Nanobody design against a gammaproteobacterial thioesterase

The target was a thioesterase superfamily protein from Gammaproteobacteria, possibly one domain of it.

Target sequence: MAMTENTTDDEFVCAMSVRDYECDMQGVVNNSVYQNYLEHARHEYLKTRGLDFATLTREGIIVVVVRAEIDYLQPLKSGDSIFVTAKPVLEKRIRLVFNQSIRHSATGREHVRARIVTTAVSERGRPYFPESLNVLL

Starting nanobody: QVQLQESGGGLVQAGGSLRLSCAASGTIYNIYLMGWYRQAPGKEREFVATIDSDGNPNYADSVKGRFTISRDNAKNTVYLQMNSLKPEDTAVYYCAVVILDDHYRFYWGQGTQVTVSS

Backbone model:
Amino acid sequence: MAMTENTTDDEFVCAMSVRDYECDMQGVVNNSVYQNYLEHARHEYLKTRGLDFATLTREGIIVVVVRAEIDYLQPLKSGDSIFVTAKPVLEKRIRLVFNQSIRHSATGREHVRARIVTTAVSERGRPYFPESLNVLL
Amino acid sequence: QVQLQESGGGLVQAGGSLRLSCAASGTIYNIYLMGWYRQAPGKEREFVATIDSDGNPNYADSVKGRFTISRDNAKNTVYLQMNSLKPEDTAVYYCAVVILDDHYRFYWGQGTQVTVSS
Repeated sequence: MAMTENTTDDEFVCAMSVRDYECDMQGVVNNSVYQNYLEHARHEYLKTRGLDFATLTREGIIVVVVRAEIDYLQPLKSGDSIFVTAKPVLEKRIRLVFNQSIRHSATGREHVRARIVTTAVSERGRPYFPESLNVLL
Repeated sequence: QVQLQESGGGLVQAGGSLRLSCAASGTIYNIYLMGWYRQAPGKEREFVATIDSDGNPNYADSVKGRFTISRDNAKNTVYLQMNSLKPEDTAVYYCAVVILDDHYRFYWGQGTQVTVSS
């Protein structure tokens, strides 16, 4: 009997901690810092697939974020331990979209929900999807 | 690899009770966190309750005092006892587990429908 994986849906997770210098005077993480957490998780995801942005750039593959949709649901504070997820999907044949979440690692509570739209661009600025990125899917 | 088997959903009148269960099976090393999320029609998936490997629970404010999460580590099974159910509890309830092997991963079940009629 062939068992399928239709009972599970999984996401890559990058574990990290909030540091004091990432917080504002009210003790909560600045909104701009959340983009750094999301970006770091995407870099770590690529590494699990044998890629990194420096190597891609040397090979002439320039990946840009063209849209970031971020919901700030609950603030994070200094010392919080978090799980930052990354799940890529290909949309419209050329957009590599990362669906991402930031959850408190001890509780599972969701603090940030994000949809990060990326694309590779040619020398002429035209978006495309290079075959070397297929390993992410 | 990892399979999550959810059960216990259904239709119940307001004020009633249901008990959900979810058993994790397959290639499992360490289950760091087990719990439940839910998604009502047209809404995003939201946190309901989790329980860590030491048995420490955490609850969304909206269910605190009405829902009780528990865990049987020997069976890799998590339970959600839902009492005093309200129509706003109507949703698909998803089992979620966080497992650590080489990396942390979230795993999600297929969901079980809970419908609370007024």

Residues are numbered sequentially along each chain, without an antibody numbering scheme. All structures and effects on binding described here were computed, and none was measured.

The starting nanobody laid CDR3 and the adjoining framework along a target strand, with binder Tyr104, Phe106 and Trp108 making backbone hydrogen bonds to target Val13, Glu11 and Asp9. Binder Tyr32 and Val98 rested on target Phe83, while CDR2 and the framework met the target loop around Thr107, Gly108 and Arg109. Each round mutated the incumbent, the best design so far, and was compared with it.

Round 1. With Y32M in CDR1 and T50S in CDR2, predicted affinity fell. Binder Tyr32 had packed on target Phe83 and Ser105 and hydrogen-bonded to the Ser105 backbone, whereas methionine found no lasting contact. Serine kept threonine's bond to the target Thr107 backbone but lost its packing there. Binder Lys64 also neared the like-charged target Arg109. The mutations, whose effects could not be separated, were dropped.

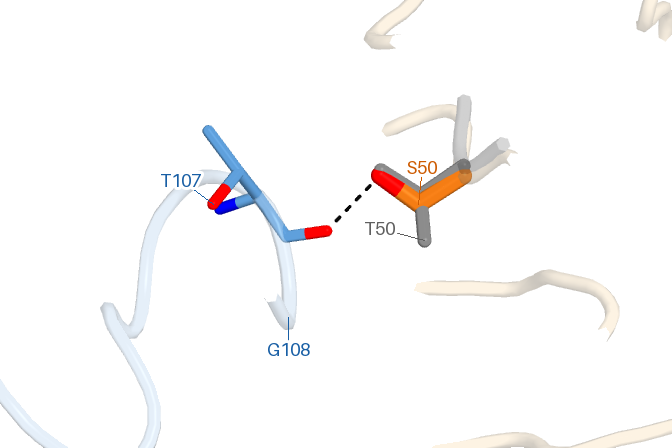
T50S beside target Thr107 and Gly108, with the old side chain gray, the new one orange and target residues blue. Dashes in these pictures mark polar contacts in a single prediction; the text goes by what most predictions agree on, which may be fewer bonds.

Round 2. Y32S was predicted to be neutral. The short serine gave up tyrosine's contacts with target Phe83 and Ser105, but binder Leu33 now packed on target Ala106, perhaps compensating. The incumbent stayed.

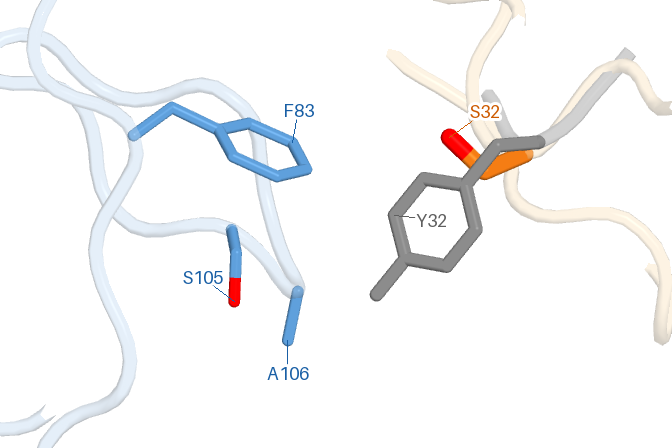
Y32S with target Phe83, Ser105 and Ala106.

Round 3. V98W, in CDR3, was predicted to be strongly deleterious. Valine had sat against target Phe83, and the variant could not be placed with confidence. The large indole probably did not fit that space.

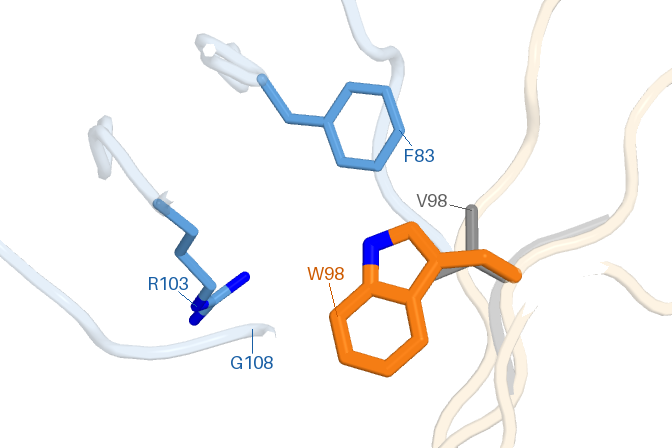
V98W laid onto the incumbent's pose, with target Phe83, Arg103 and Gly108.

Round 4. Predicted affinity fell sharply with Y32H and L33V. These CDR1 mutations replaced the tyrosine on target Phe83 and Ser105 and a leucine that only grazed the target loop from Ser105 to Gly108. No reliable binding geometry emerged, so neither could be singled out.

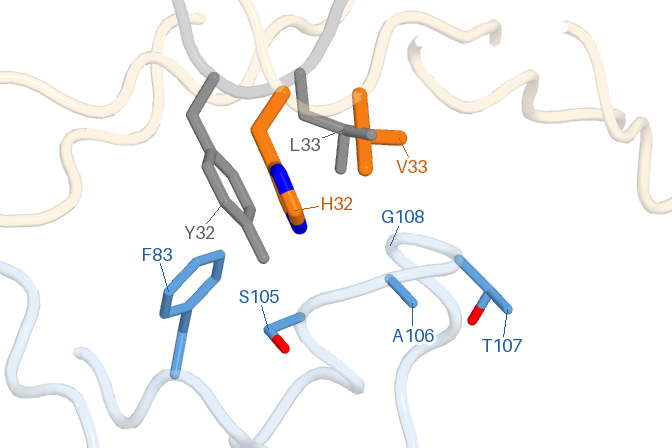
Y32H and L33V with target Phe83 and Ser105 through Gly108.

Round 5. Y32F was predicted to be highly deleterious, and left the binder's placement uncertain. Phenylalanine lacks the hydroxyl available for bonding to the target Ser105 backbone, but serine had lost that bond without penalty. The contacts did not explain the difference.

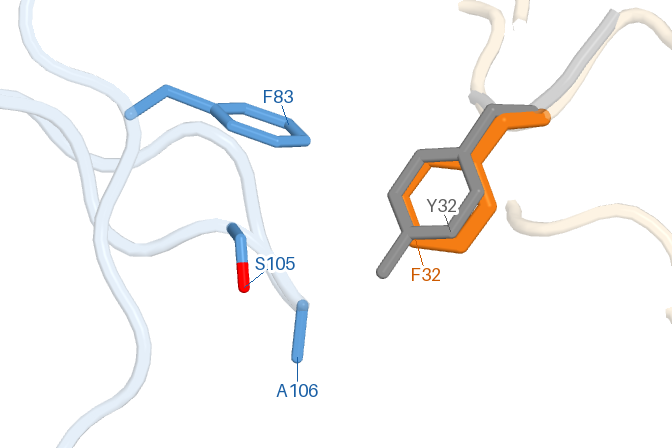
Y32F laid onto the incumbent's pose, with target Phe83, Ser105 and Ala106.

Round 6. L33H brought a steep fall in predicted affinity, with no dependable model of the complex. Although leucine had only brushed the target loop from Ser105 to Gly108, a rigid, polar ring may have suited that spot poorly or disturbed CDR1.

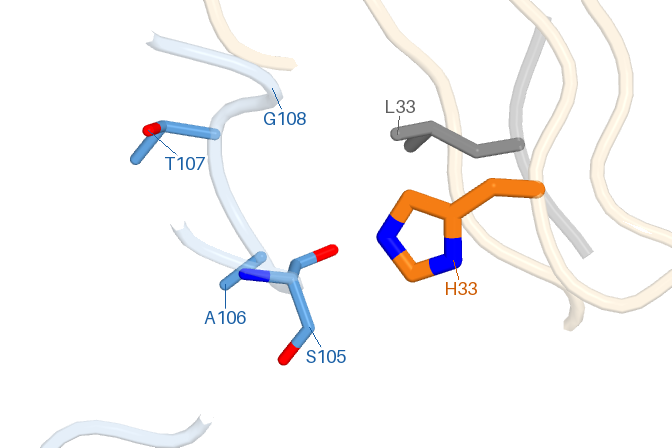
L33H with target Ser105, Ala106, Thr107 and Gly108.

Round 7. R105W, in CDR3, raised predicted affinity. Arginine had formed a salt bridge with target Asp10, whereas tryptophan packed along target Asp10, Glu11 and Phe12. Covering this strand with a broad ring was apparently worth more than the charge pair. The variant became the incumbent.

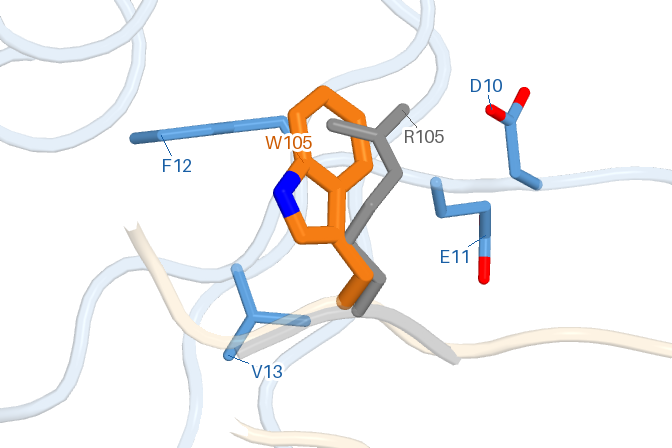
R105W with target Asp10, Glu11, Phe12 and Val13.

Round 8. V98R was predicted to be severely deleterious. The binding mode became uncertain once a long, charged side chain replaced the valine on target Phe83. As with tryptophan, crowding was a plausible cause, perhaps compounded by burying a charge.

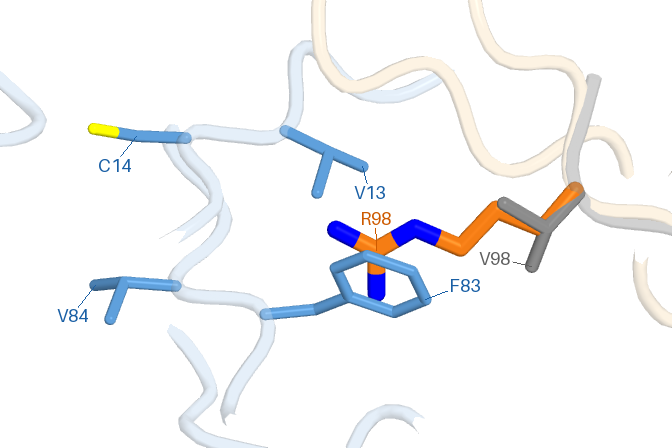
V98R laid onto the incumbent's pose, with target Val13, Cys14, Phe83 and Val84.

Round 9. Y59N in CDR2 and Y107N in CDR3 together lowered predicted affinity. Binder position 59 kept its backbone hydrogen bond to target Arg109. Binder Tyr107 had packed on target Asp10, but asparagine only skimmed target Thr8, Asp9 and Asp10. That lost packing was the likelier cause, though it was not tested alone.

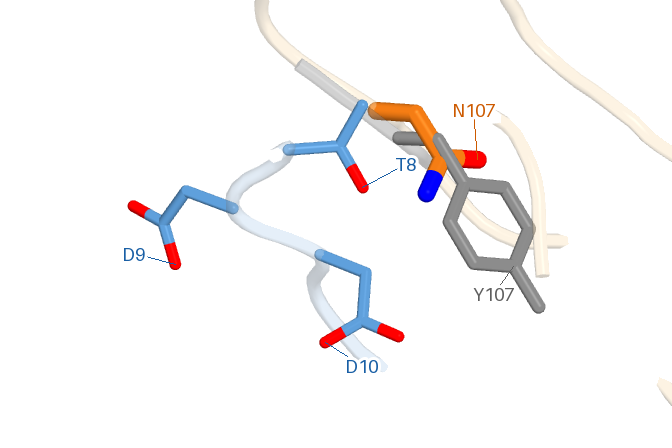
Y107N with target Thr8, Asp9 and Asp10.

Round 10. Y59L and Y104F left predicted affinity essentially unchanged. Leucine retained the backbone bond to target Arg109. In CDR3, phenylalanine reproduced tyrosine's backbone pairing with target Val13 and its packing on Val13, Ala15 and Phe83, suggesting that this nonpolar patch did not need the hydroxyl. Neither mutation was kept.

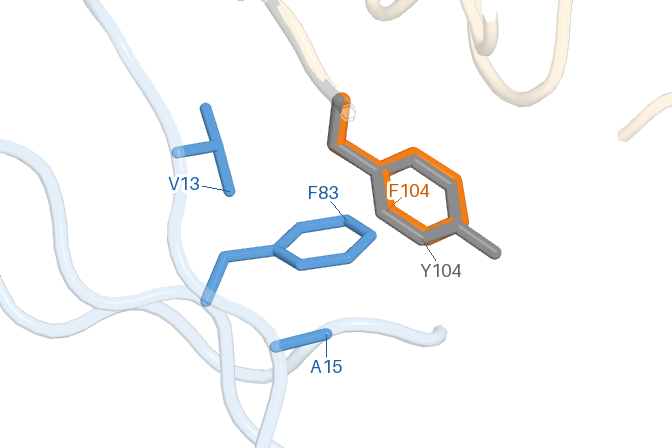
Y104F with target Val13, Ala15 and Phe83.

Round 11. F106Y, in CDR3, was predicted to be beneficial. Tyrosine preserved the backbone pairing with target Glu11 and the packing on Val13 and Arg103, and also reached Thr85. Its polar tip may have suited those threonine and arginine neighbors. Binder Asn58 lost its hydrogen bond to target Arg109, and binder Trp108 its packing on target Asp9. The mutation joined R105W in the incumbent.

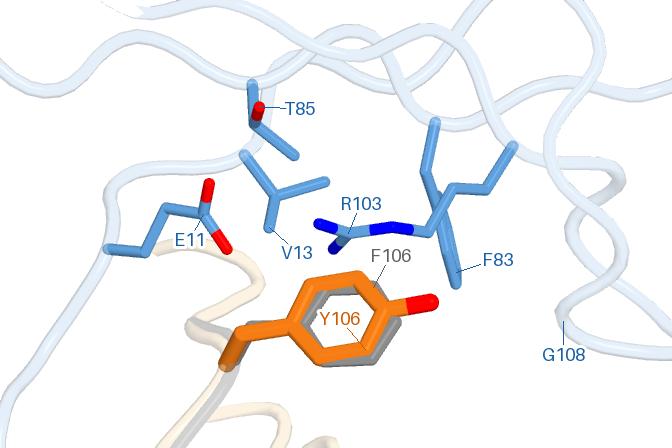
F106Y with target Glu11, Val13, Phe83, Thr85 and Arg103.

Round 12. Under L33N and N58K, predicted affinity dropped steeply, and the complex could not be modelled reliably. Leucine had lain lightly against the target loop from Ser105 to Gly108, and CDR2's Asn58 had packed on target Thr107. A polar residue at 33 or a positive charge near target Arg109 could have been responsible.

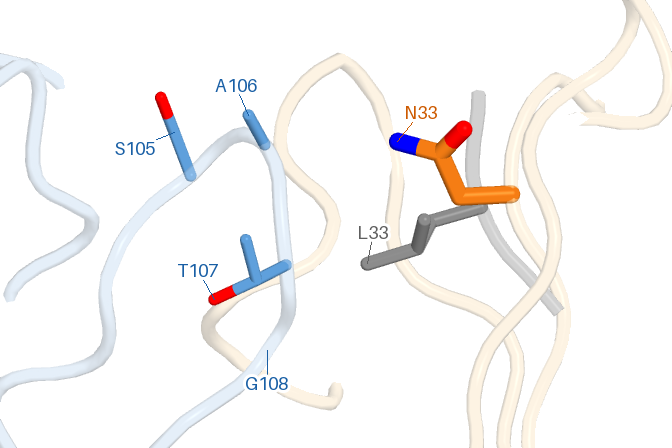
L33N laid onto the incumbent's pose, with target Ser105 through Gly108.

Round 13. Y32R was predicted to be about neutral. Arginine made only glancing contact with target Phe83, Ser105 and Ala106, and binder Glu44 lost a salt bridge to target Arg113. As with serine, tyrosine's packing seemed dispensable. The incumbent stood.

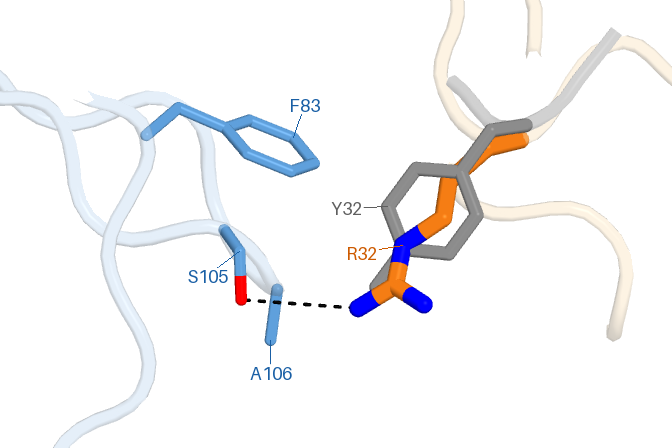
Y32R with target Phe83, Ser105 and Ala106.

Round 14. V98F caused a large fall in predicted affinity, again without a trustworthy pose. Phenylalanine is nonpolar like valine, so size seemed the problem shared by the replacements beside target Phe83.

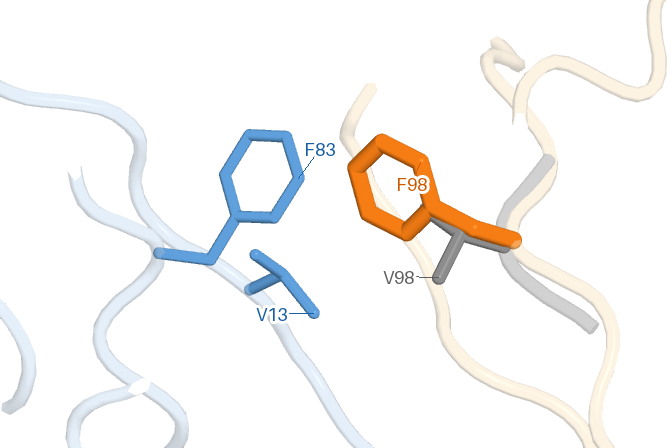
V98F with target Val13 and Phe83.

Round 15. H103R and Y104R, both in CDR3, were predicted to be strongly deleterious. Binder His103 had packed on target Phe12 and Thr48, but its replacement made no stable contact. Arginine at 104 held on to target Val13 while losing Ala15 and Phe83. Binder Val2 and Trp108 also lost backbone bonds to target Thr8 and Asp9. New contacts, including a salt bridge from binder Arg45 to target Asp9, did not compensate. Flexible, charged side chains probably covered these largely nonpolar surfaces less well than rings.

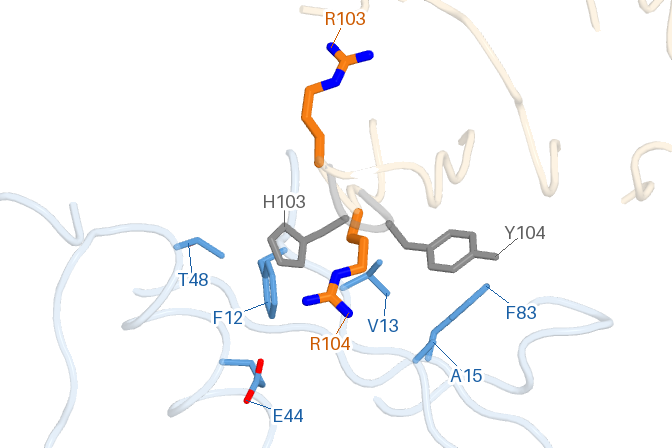
H103R and Y104R with target Phe12, Val13, Ala15, Thr48 and Phe83.

Round 16. Predicted affinity rose with Y32H and Y59F. Tyr32 in the incumbent had packed on target Phe83 and Ser105; histidine packed on Phe83 and restored the hydrogen bond to the Ser105 backbone. Phenylalanine kept the backbone bond to target Arg109. Binder Leu33 gained packing on target Ala106, and binder Trp108 regained it on target Asp9. Both mutations were kept, though neither could be credited alone. The contrast with round 4 cast suspicion on L33V, but CDR3 had also changed since then.

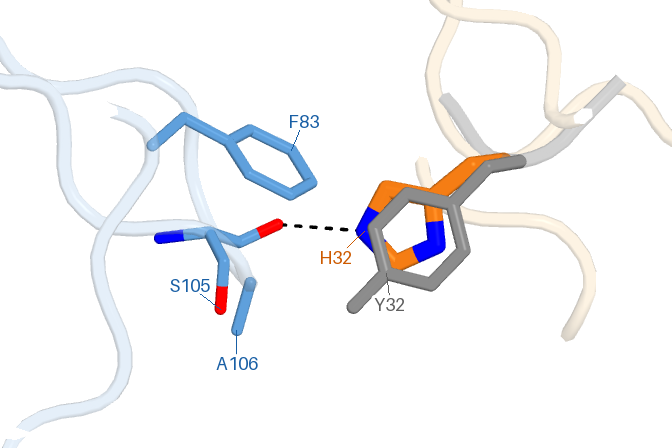
Y32H with target Phe83, Ser105 and Ala106.

The best design carried Y32H, Y59F, R105W and F106Y. Its interface was modelled with confidence, and its predicted affinity was far above that of the start.

Final nanobody: QVQLQESGGGLVQAGGSLRLSCAASGTIYNIHLMGWYRQAPGKEREFVATIDSDGNPNFADSVKGRFTISRDNAKNTVYLQMNSLKPEDTAVYYCAVVILDDHYWYYWGQGTQVTVSS

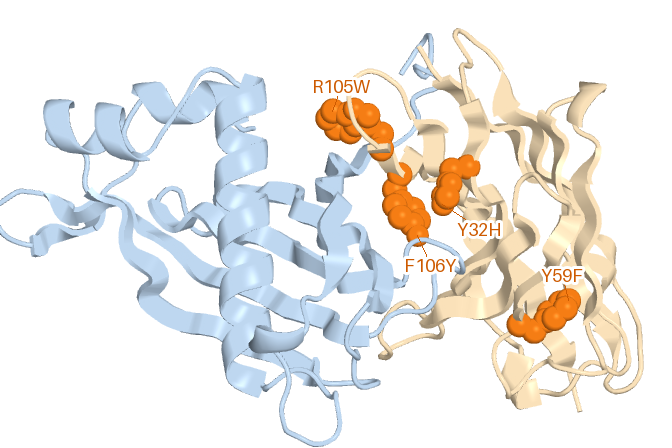
The final complex, with the target pale blue, the binder pale orange and the mutated side chains as orange spheres.

The predictions favored a binder that paired its backbone with target Asp9, Glu11 and Val13 and covered that strand with rings. That meant tyrosine or phenylalanine at binder 104, tryptophan at 105 and tyrosine at 106, with His103, Tyr107 and Trp108 retained. Beside target Phe83, they favored compact Val98. Against the target loop from Ser105 to Arg109, the best design kept Leu33, Thr50 and Asn58, while binder position 59 bonded through its backbone whatever side chain it carried. Position 32 was less consistent: histidine featured in the best design, serine and arginine were tolerated, and phenylalanine was not. The predictions argued against bulk at 98, replacing Leu33, and putting arginines at both 103 and 104.